# Shaping a minibinder against an ORF6N domain-containing protein

The starting design is a helical minibinder of 77 residues, and modelling finds no reliable way to seat it on its target, a bacterial ORF6N domain-containing protein.

Target sequence, possibly a single domain: MENIQELIIELRGQKAILDSDVAKLYGVETKRINEAVKNNPDKFSKGYIFDLEKDEWDALKSKFSTSIKGGKVKLPTAFTEKGLYMLATILKSSLATQTTIAIIETFL

Starting design: NEEEEREERRVLREMLLRFLRKVAPRVEALGNPEVRRKLETLRRAAEDEGTSVDELTDLFVEWYMAFRDAREEAARQ

In silico complex, binder last:
């Protein structure tokens, strides 16, 4: 089981988690995460997600060389705390909700 | 698989009720009536075996966002 704190990155002065890591935490495919955002733009307001720029992604890749394999075709999206909780309400999954509770419990 | 979904809902309710017991003193210490009211609504929903995962999730997120906002406001002053 991965430590949630190890997945947290700092992006533009804010804490966030990459879409692929969110998918692992919520037990879904990354494609499912991205489709949820695409299909619900009204629920992902300012401060919920970030689309990484290439220089930001390149900097992260140098720090996490073992976690970047196979090369991604597009730049990742990162989710803030609010983005994670909104995503849980869209996925309609007990596992996603349980994960959200566990995350919050860690930071109380 | 309906059996797995029922078990997952039961596990969620138990986890949520345990969490609510842990957080209740912090909510009382905060002293915010809206946060307290939302916590009570969430607790009653979690105690109701008929409450869906969707409803529990919505209520939990609504409570937590209110709680976080109130804590941030209190810390500013």
């Amino acid at each position: 089981m991965e430590n949630i704190q190890e997945l947290i990155i700092e992006l533009r002065g804010q804490k966030a988690i990459l879409d692929s890591d969110v998918a692992k935490l919520y037990g879904v495919e990354t494609k499912r995460i991205n489709e949820a955002v695409k299909n619900n733009p009204d629920k992902f307001s300012k401060g919920y997600i970030f689309d990484l720029e290439k220089d930001e992604w390149d900097a992260l890749k140098s720090k996490f060389s073992t976690s970047i394999k196979g090369g991604k075709v597009k730049l990742p999206t990162a989710f803030t705390e609010k983005g994670l909780y909104m995503l849980a309400t869209i996925l309609k999954s007990s596992l996603a909700t349980q994960t959200t509770i566990a995350i919050i419990e860690t930071f109380l | 698989n309906e059996e797995e979904e029922r078990e997952e809902r039961r596990v969620l309710r138990e986890m949520l009720l345990r969490f609510l017991r842990k957080v209740a003193p912090r909510v009382e210490a905060l002293g915010n009536p809206e946060v307290r009211r939302k916590l009570e609504t969430l607790r009653r929903a979690a105690e109701d075996e008929g409450t869906s995962v969707d409803e529990l999730t919505d209520l939990f997120v609504e409570w937590y966002m209110a709680f976080r906002d109130a804590r941030e406001e209190a810390a500013r002053q």

All structures and outcomes here are computed, and none is measured. Each candidate is built on the running best and compared with it. Replacements are always in the binder, and residues numbered 81 or higher belong to the target.

## Helix 3 and the surface around target Thr100

Q: What does Leu12Ser + Phe60Leu do to the starting design?

A: Predicted affinity increases greatly. The binder now takes a definite position, with Ser12 of helix 1 against target Thr97 and Leu60 of helix 3 against target Thr100 and Ile104. Both new side chains are smaller, which may let the helices settle onto the target, although neither can be credited separately. This candidate becomes the running best.

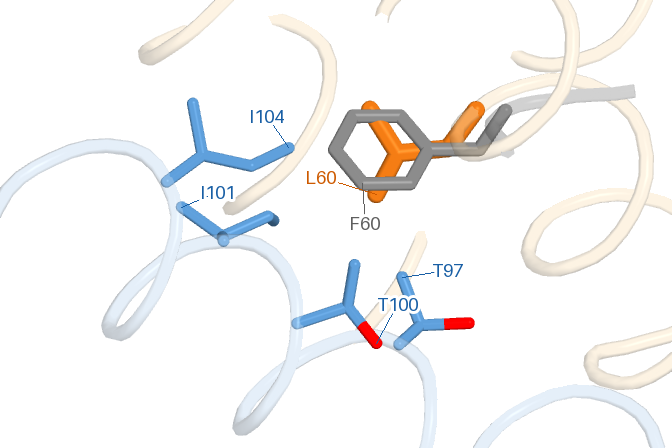
Phe60Leu is shown with the old side chain in gray, the new one in orange, and target Thr97, Thr100, Ile101 and Ile104 in blue. Each close-up shows one of several predicted models, with close polar atoms joined by dashes; the text goes by what most predictions agree on, which may be fewer bonds.

Q: How does Thr57Ile, on helix 3, fare?

A: It is expected to reduce affinity. Thr57 rests against target Ala88 and Ala96 and hydrogen bonds to both the backbone and side chain of target Thr97. Isoleucine keeps the packing and adds target Thr89, but has no hydroxyl for those bonds. The bond from the binder's Val53 backbone to Thr97 also disappears, so the polar losses probably outweigh the added packing.

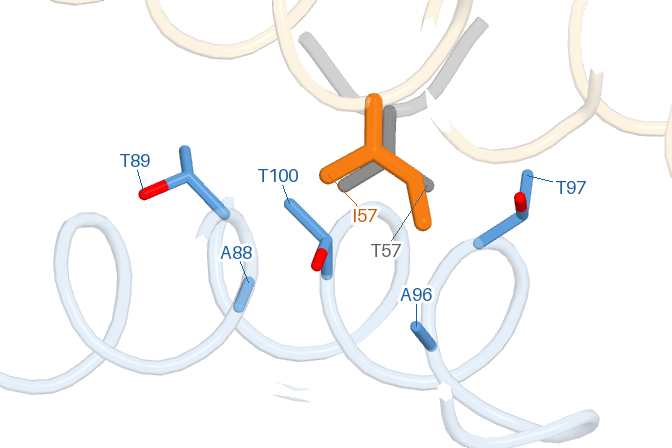
Thr57Ile is shown among target Ala88, Thr89, Ala96, Thr97 and Thr100.

Q: What about Thr57Trp at the same position?

A: Predicted affinity decreases sharply. The binder can no longer be placed with confidence. The large indole ring probably cannot fit where threonine nestles beside target Ala88 and Ala96.

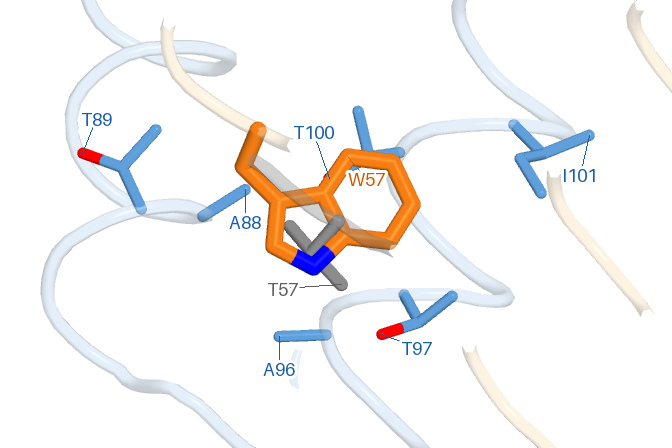
Thr57Trp appears with nearby target residues, including Ala88, Ala96 and Thr97.

Q: What follows from Val61Ile, one turn along helix 3?

A: The candidate has lower predicted affinity. Val61 lies against target Tyr85 and Thr89, whereas isoleucine meets Tyr85 and Thr100, and binder Thr57 loses touch with target Ala88. One extra carbon may be enough to shift a closely fitted helix.

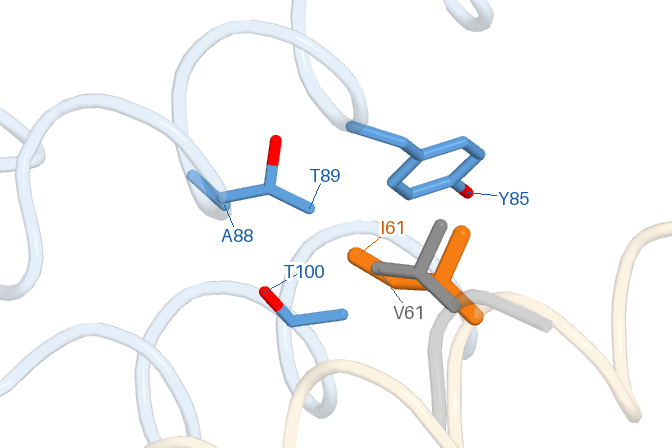
Val61Ile is drawn beside target Tyr85, Ala88, Thr89 and Thr100.

## Along the target from Ser94 to Leu108

Q: How does Phe67Met, on helix 3, compare with the running best?

A: Predicted affinity decreases. Phe67 only grazes target Leu108, and methionine makes no lasting contact with the target. So small a change at the interface does not readily explain the result.

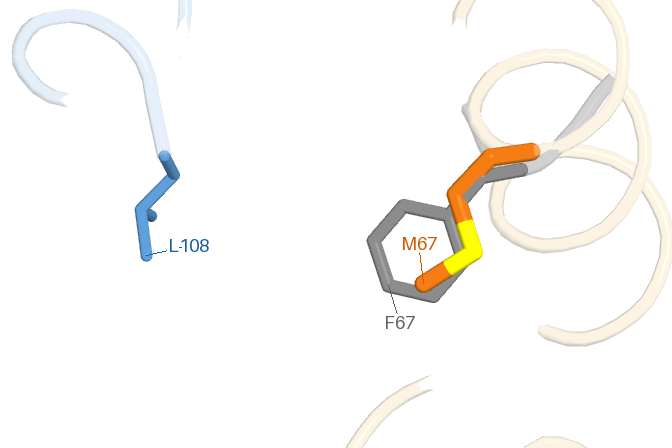
Phe67Met is shown with target Leu108.

Q: What is the effect of Met15Arg + Phe19Leu + Asp58Arg + Leu60Gln?

A: Together they are expected to reduce affinity greatly. On helix 1, Arg15 trades target Gln98 for packing on Ile101 and a salt bridge to Glu105, while binder Lys22 loses its own bridge to that glutamate. Phe19 covers target Ile101, Ile104 and Glu105, but Leu19 reaches only Ile104. On helix 3, Gln60 keeps target Thr100 and gives up Ile104, and position 58 still just brushes Thr89. Binder Ser12 also leaves target Thr97. Thinner hydrophobic cover is a plausible cause, but no single replacement can be blamed.

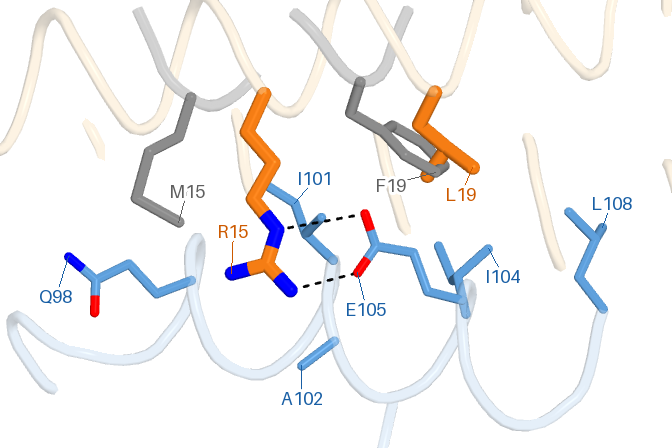
Phe19Leu and Met15Arg are shown with target residues including Gln98, Ile101, Ile104 and Glu105.

Q: What does Val53Ser do near the start of helix 3?

A: Predicted affinity is essentially unchanged. The backbone hydrogen bond from Val53 to target Thr97 gives way to a glancing contact. Binder Ser12 loses its packing on Thr97, and Thr57 loses both target Ala96 and its bond to the Thr97 backbone. These contacts seem dispensable here, though the replacement is not carried forward.

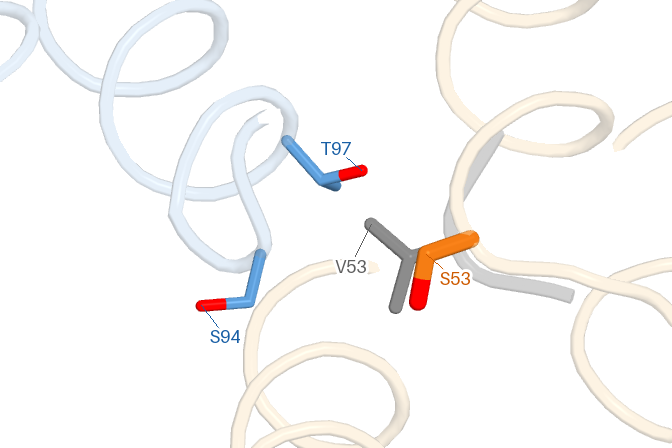
Val53Ser appears beside target Ser94 and Thr97.

Q: How does Leu16Phe, on helix 1, turn out?

A: A large decrease in predicted affinity follows. Leu16 sits against target Ile101, and phenylalanine reaches Thr97 as well. However, binder Ser12 comes off Thr97, and Thr57 loses its bond to that residue's backbone. Because Val53Ser tolerates those same losses, crowding by the ring is the likelier explanation.

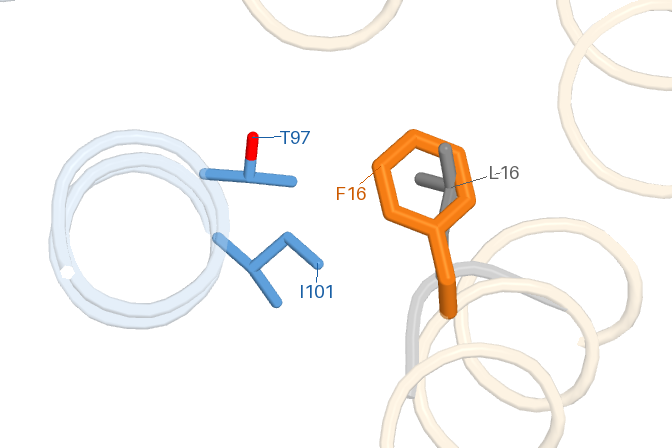
Leu16Phe is drawn with target Thr97 and Ile101.

Q: What happens with Glu8Val + Ser12Phe + Lys22Arg + Leu60Ala?

A: Predicted affinity decreases steeply. No dependable binding arrangement remains. In the running best, Glu8 skims target Ser94, Ser12 meets Thr97, Lys22 pairs with Glu105, and Leu60 covers Thr100 and Ile104. Added bulk at position 12 and lost packing at position 60 are reasonable suspects, but their effects cannot be separated from the rest.

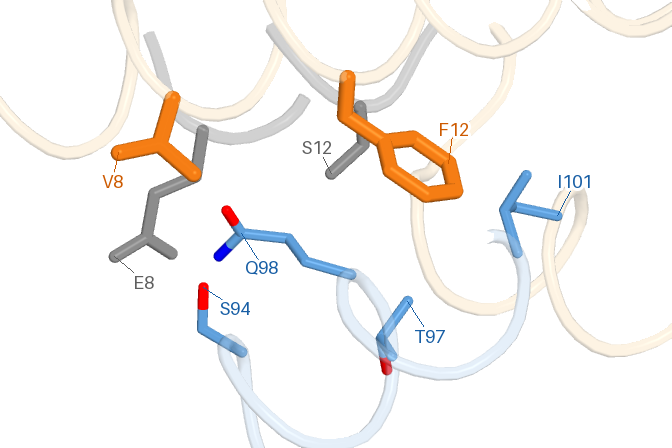
Ser12Phe and Glu8Val are shown near target Ser94, Thr97, Gln98 and Ile101.

Q: How does Ser12Ile + Phe19Met + Leu60Thr + Phe67His compare?

A: This set is expected to reduce affinity. Ile12 extends from target Thr97 to Ser94 and Gln98, Met19 keeps the partners of Phe19, and His67 remains at the fringe of target Leu108. Helix 1 also gains contacts through Met15, Arg18 and Val23. On helix 3, however, Thr60 loses target Thr100 and scarcely reaches Ile104, Val53 loses its bond to target Thr97, and Thr57 loses Ala96 and the Thr97 backbone. The gains on one helix may come at the expense of the other.

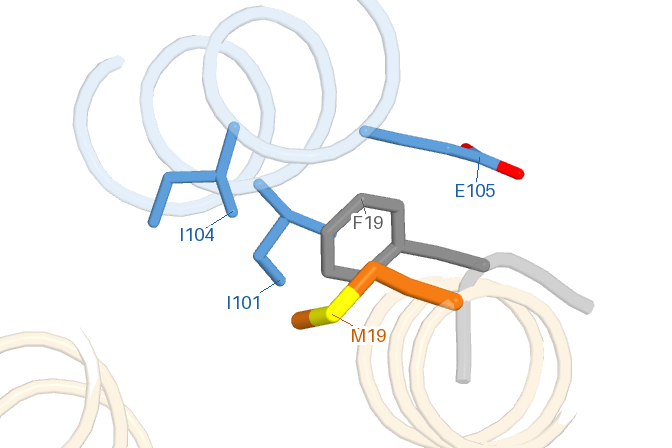
Phe19Met is shown against target Ile101, Ile104 and Glu105.

## The edges at target Lys92 and Leu108

Q: What does Asp54Ala, on helix 3, change?

A: Predicted affinity stays about level. Asp54 has only a marginal contact with target Lys92, and alanine has no steady partner, suggesting that this charge contributes little here. The running best keeps its aspartate.

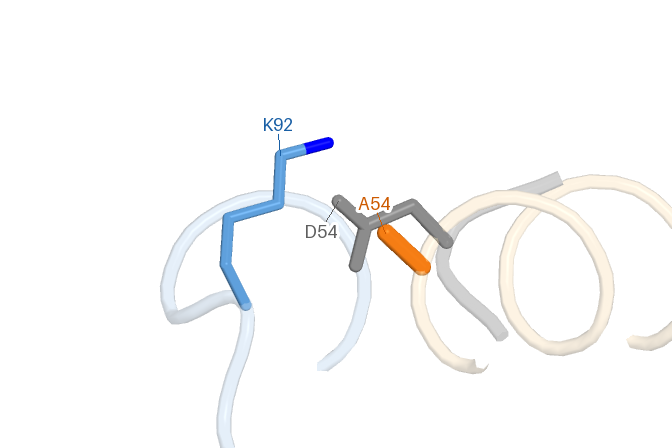
Asp54Ala is drawn with target Lys92.

Q: What comes of Val23Leu, on helix 1?

A: It is expected to enhance affinity. Both side chains touch target Leu108 only lightly, while at the other end of the interface binder Val53 gains packing on target Ser94. Leucine favors helices more than valine does and may adjust how the binder sits, but the local contacts do not explain the gain. Leu23 joins the running best.

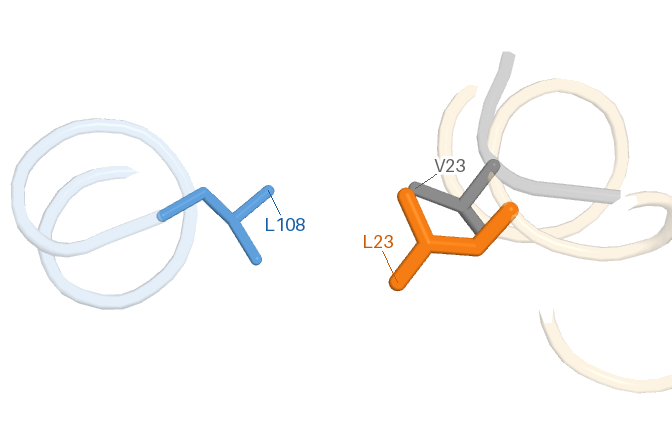
Val23Leu appears next to target Leu108.

## The central patch and the helix bearing target Glu81 and Lys82

Q: With Leu23 in place, what does Thr57Ile do?

A: Predicted affinity decreases, this time by a wide margin. Isoleucine again adds target Thr89 to Ala88 and Ala96 while forfeiting the hydrogen bonds to Thr97. Binder Val53 loses target Ser94 and Thr97, and Leu60 loses Ile104. In this setting, the larger side chain appears to unseat part of helix 3.

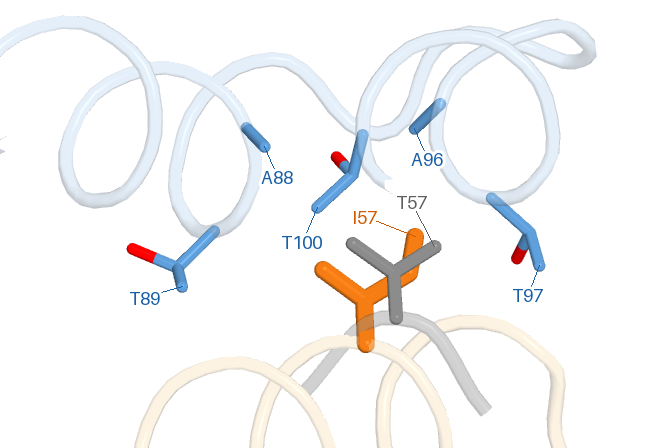
Thr57Ile is shown with target Ala88, Thr89, Ala96, Thr97 and Thr100.

Q: How does Val11Lys + Arg68Met fare?

A: There is no appreciable change in predicted affinity. On helix 1, Lys11 drops a faint contact with target Gln98. On helix 3, Arg68 forms a salt bridge with target Glu81 but lies near the like charge of Lys82. Methionine removes both attraction and repulsion, packing against those residues and Tyr85. Binder Asp69 and Glu72 now pair with Lys82, and Met65 reaches target Met86. Losses by Val53 and Thr57 around target Ser94 and Thr97 may offset these gains. Neither replacement is kept from this candidate.

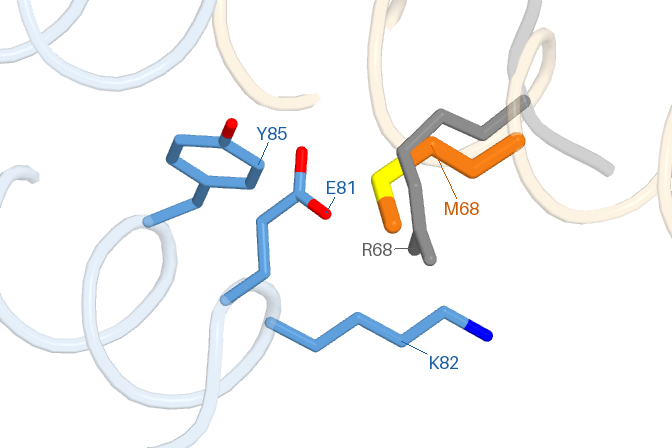
Arg68Met is drawn beside target Glu81, Lys82 and Tyr85.

Q: What is the result of Phe19Tyr + Asp58Ile?

A: The pair is expected to reduce affinity substantially. Tyr19 retains target Ile101, Ile104 and Glu105. Asp58, which forms a salt bridge with target Lys92 in the running best, gives way to an isoleucine resting on Thr89, and binder Val53 loses target Ser94 and Thr97. The cost could come from the missing charge pair, a hydroxyl near hydrophobic residues, or both.

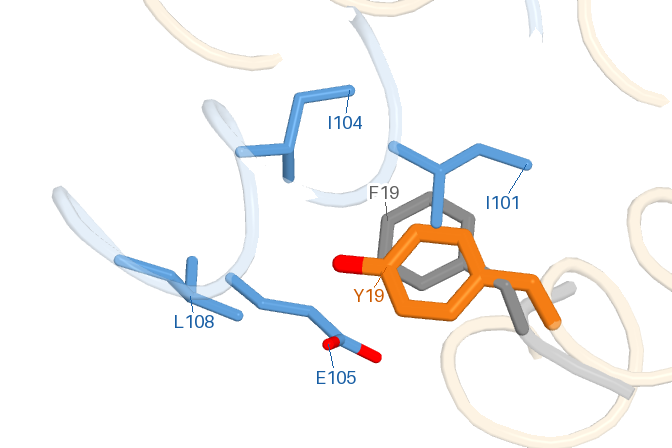
Phe19Tyr appears with target Ile101, Ile104, Glu105 and Leu108.

Q: What happens with Leu16Val + Phe19Leu + Thr57Ile + Arg68Met?

A: Predicted affinity increases. Val16 only brushes target Thr97 and Ile101, and Leu19 keeps Ile101 and Ile104 while releasing Glu105. Ile57 lacks the hydrogen bonds of threonine but now fits among target Ala88, Lys92, Ala96 and Thr100. Met68 again adds target Tyr85, with binder Asp69 bridging to Lys82. Binder Met15 and Leu23 gain packing on target Ile101 and Leu108, respectively, although Ser12 loses a hydrogen bond to Gln98 and Val53 loses Ser94 and Thr97.

Thr57Ile alone lowers predicted affinity in both earlier settings, so its neighbors may matter. Perhaps smaller side chains at 16 and 19 let the binder settle in a way that accommodates isoleucine. All four replacements pass into the running best, and the credit belongs to the combination.

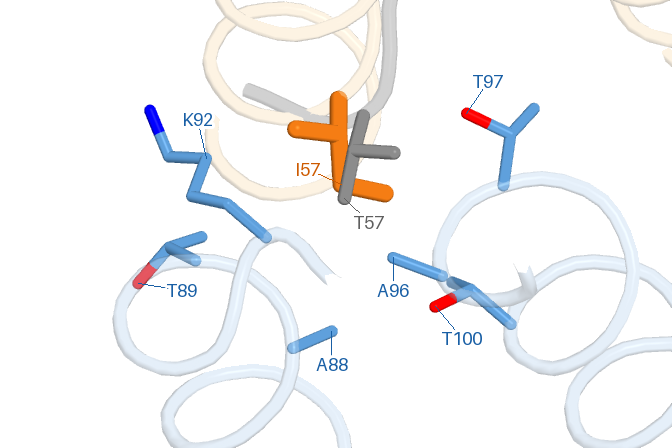
Thr57Ile is shown amid target Ala88, Thr89, Lys92, Ala96, Thr97 and Thr100.

Q: How does Val11Arg + Ile57Thr + Leu60Phe + Met68Arg compare?

A: Predicted affinity decreases greatly. The model no longer settles on a trustworthy placement. Val11 has no steady target contact to lose, but the other replacements alter side chains that pack around target Ala88, Thr100 and Tyr85. Phe60 is also present in the poorly placed starting design, which suggests, without isolating the cause, that its ring is too bulky. The running best stands.

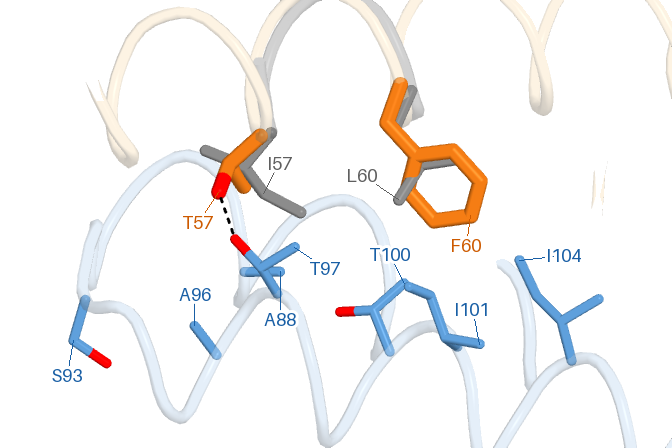
Ile57Thr and Leu60Phe are drawn with target residues including Ala88, Ala96, Thr97, Thr100 and Ile104.

## The whole interface

The overall best design carries Leu12Ser + Leu16Val + Phe19Leu + Val23Leu + Thr57Ile + Phe60Leu + Arg68Met. Its interface is modelled with confidence, and its predicted affinity is far above that of the starting design.

Final design: NEEEEREERRVSREMVLRLLRKLAPRVEALGNPEVRRKLETLRRAAEDEGTSVDELIDLLVEWYMAFMDAREEAARQ

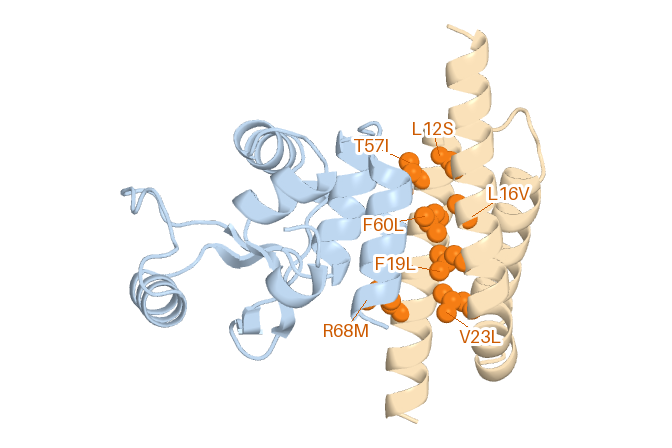
The final complex shows the target in pale blue and the binder in pale orange, with side chains that differ from the start as orange spheres.

The predictions favor a binder that lays two helices of mostly medium-sized, nonpolar side chains on this target. On helix 3, Ile57 fills the patch around target Ala88 and Ala96, Leu60 meets Thr100, and Val61, Tyr64, Met65 and Met68 gather around target Tyr85. On helix 1, a small Ser12 sits at target Thr97, while Met15, Leu19 and Leu23 follow target Ile101, Ile104 and Leu108. Acidic side chains suit the edges, where binder Asp58 and Asp69 pair with target Lys92 and Lys82.

The predictions disfavor extra bulk in the center, as with Phe16, Trp57, Ile61 and probably Phe60. They also prefer phenylalanine to methionine at 67. Candidates with a small or polar residue at 60, or without Asp58, have lower predicted affinity, though all carry other replacements too. Position 57 depends on its setting: hydrogen-bonding threonine is favored when it alone is varied, and isoleucine is favored only in the company of Val16, Leu19 and Met68.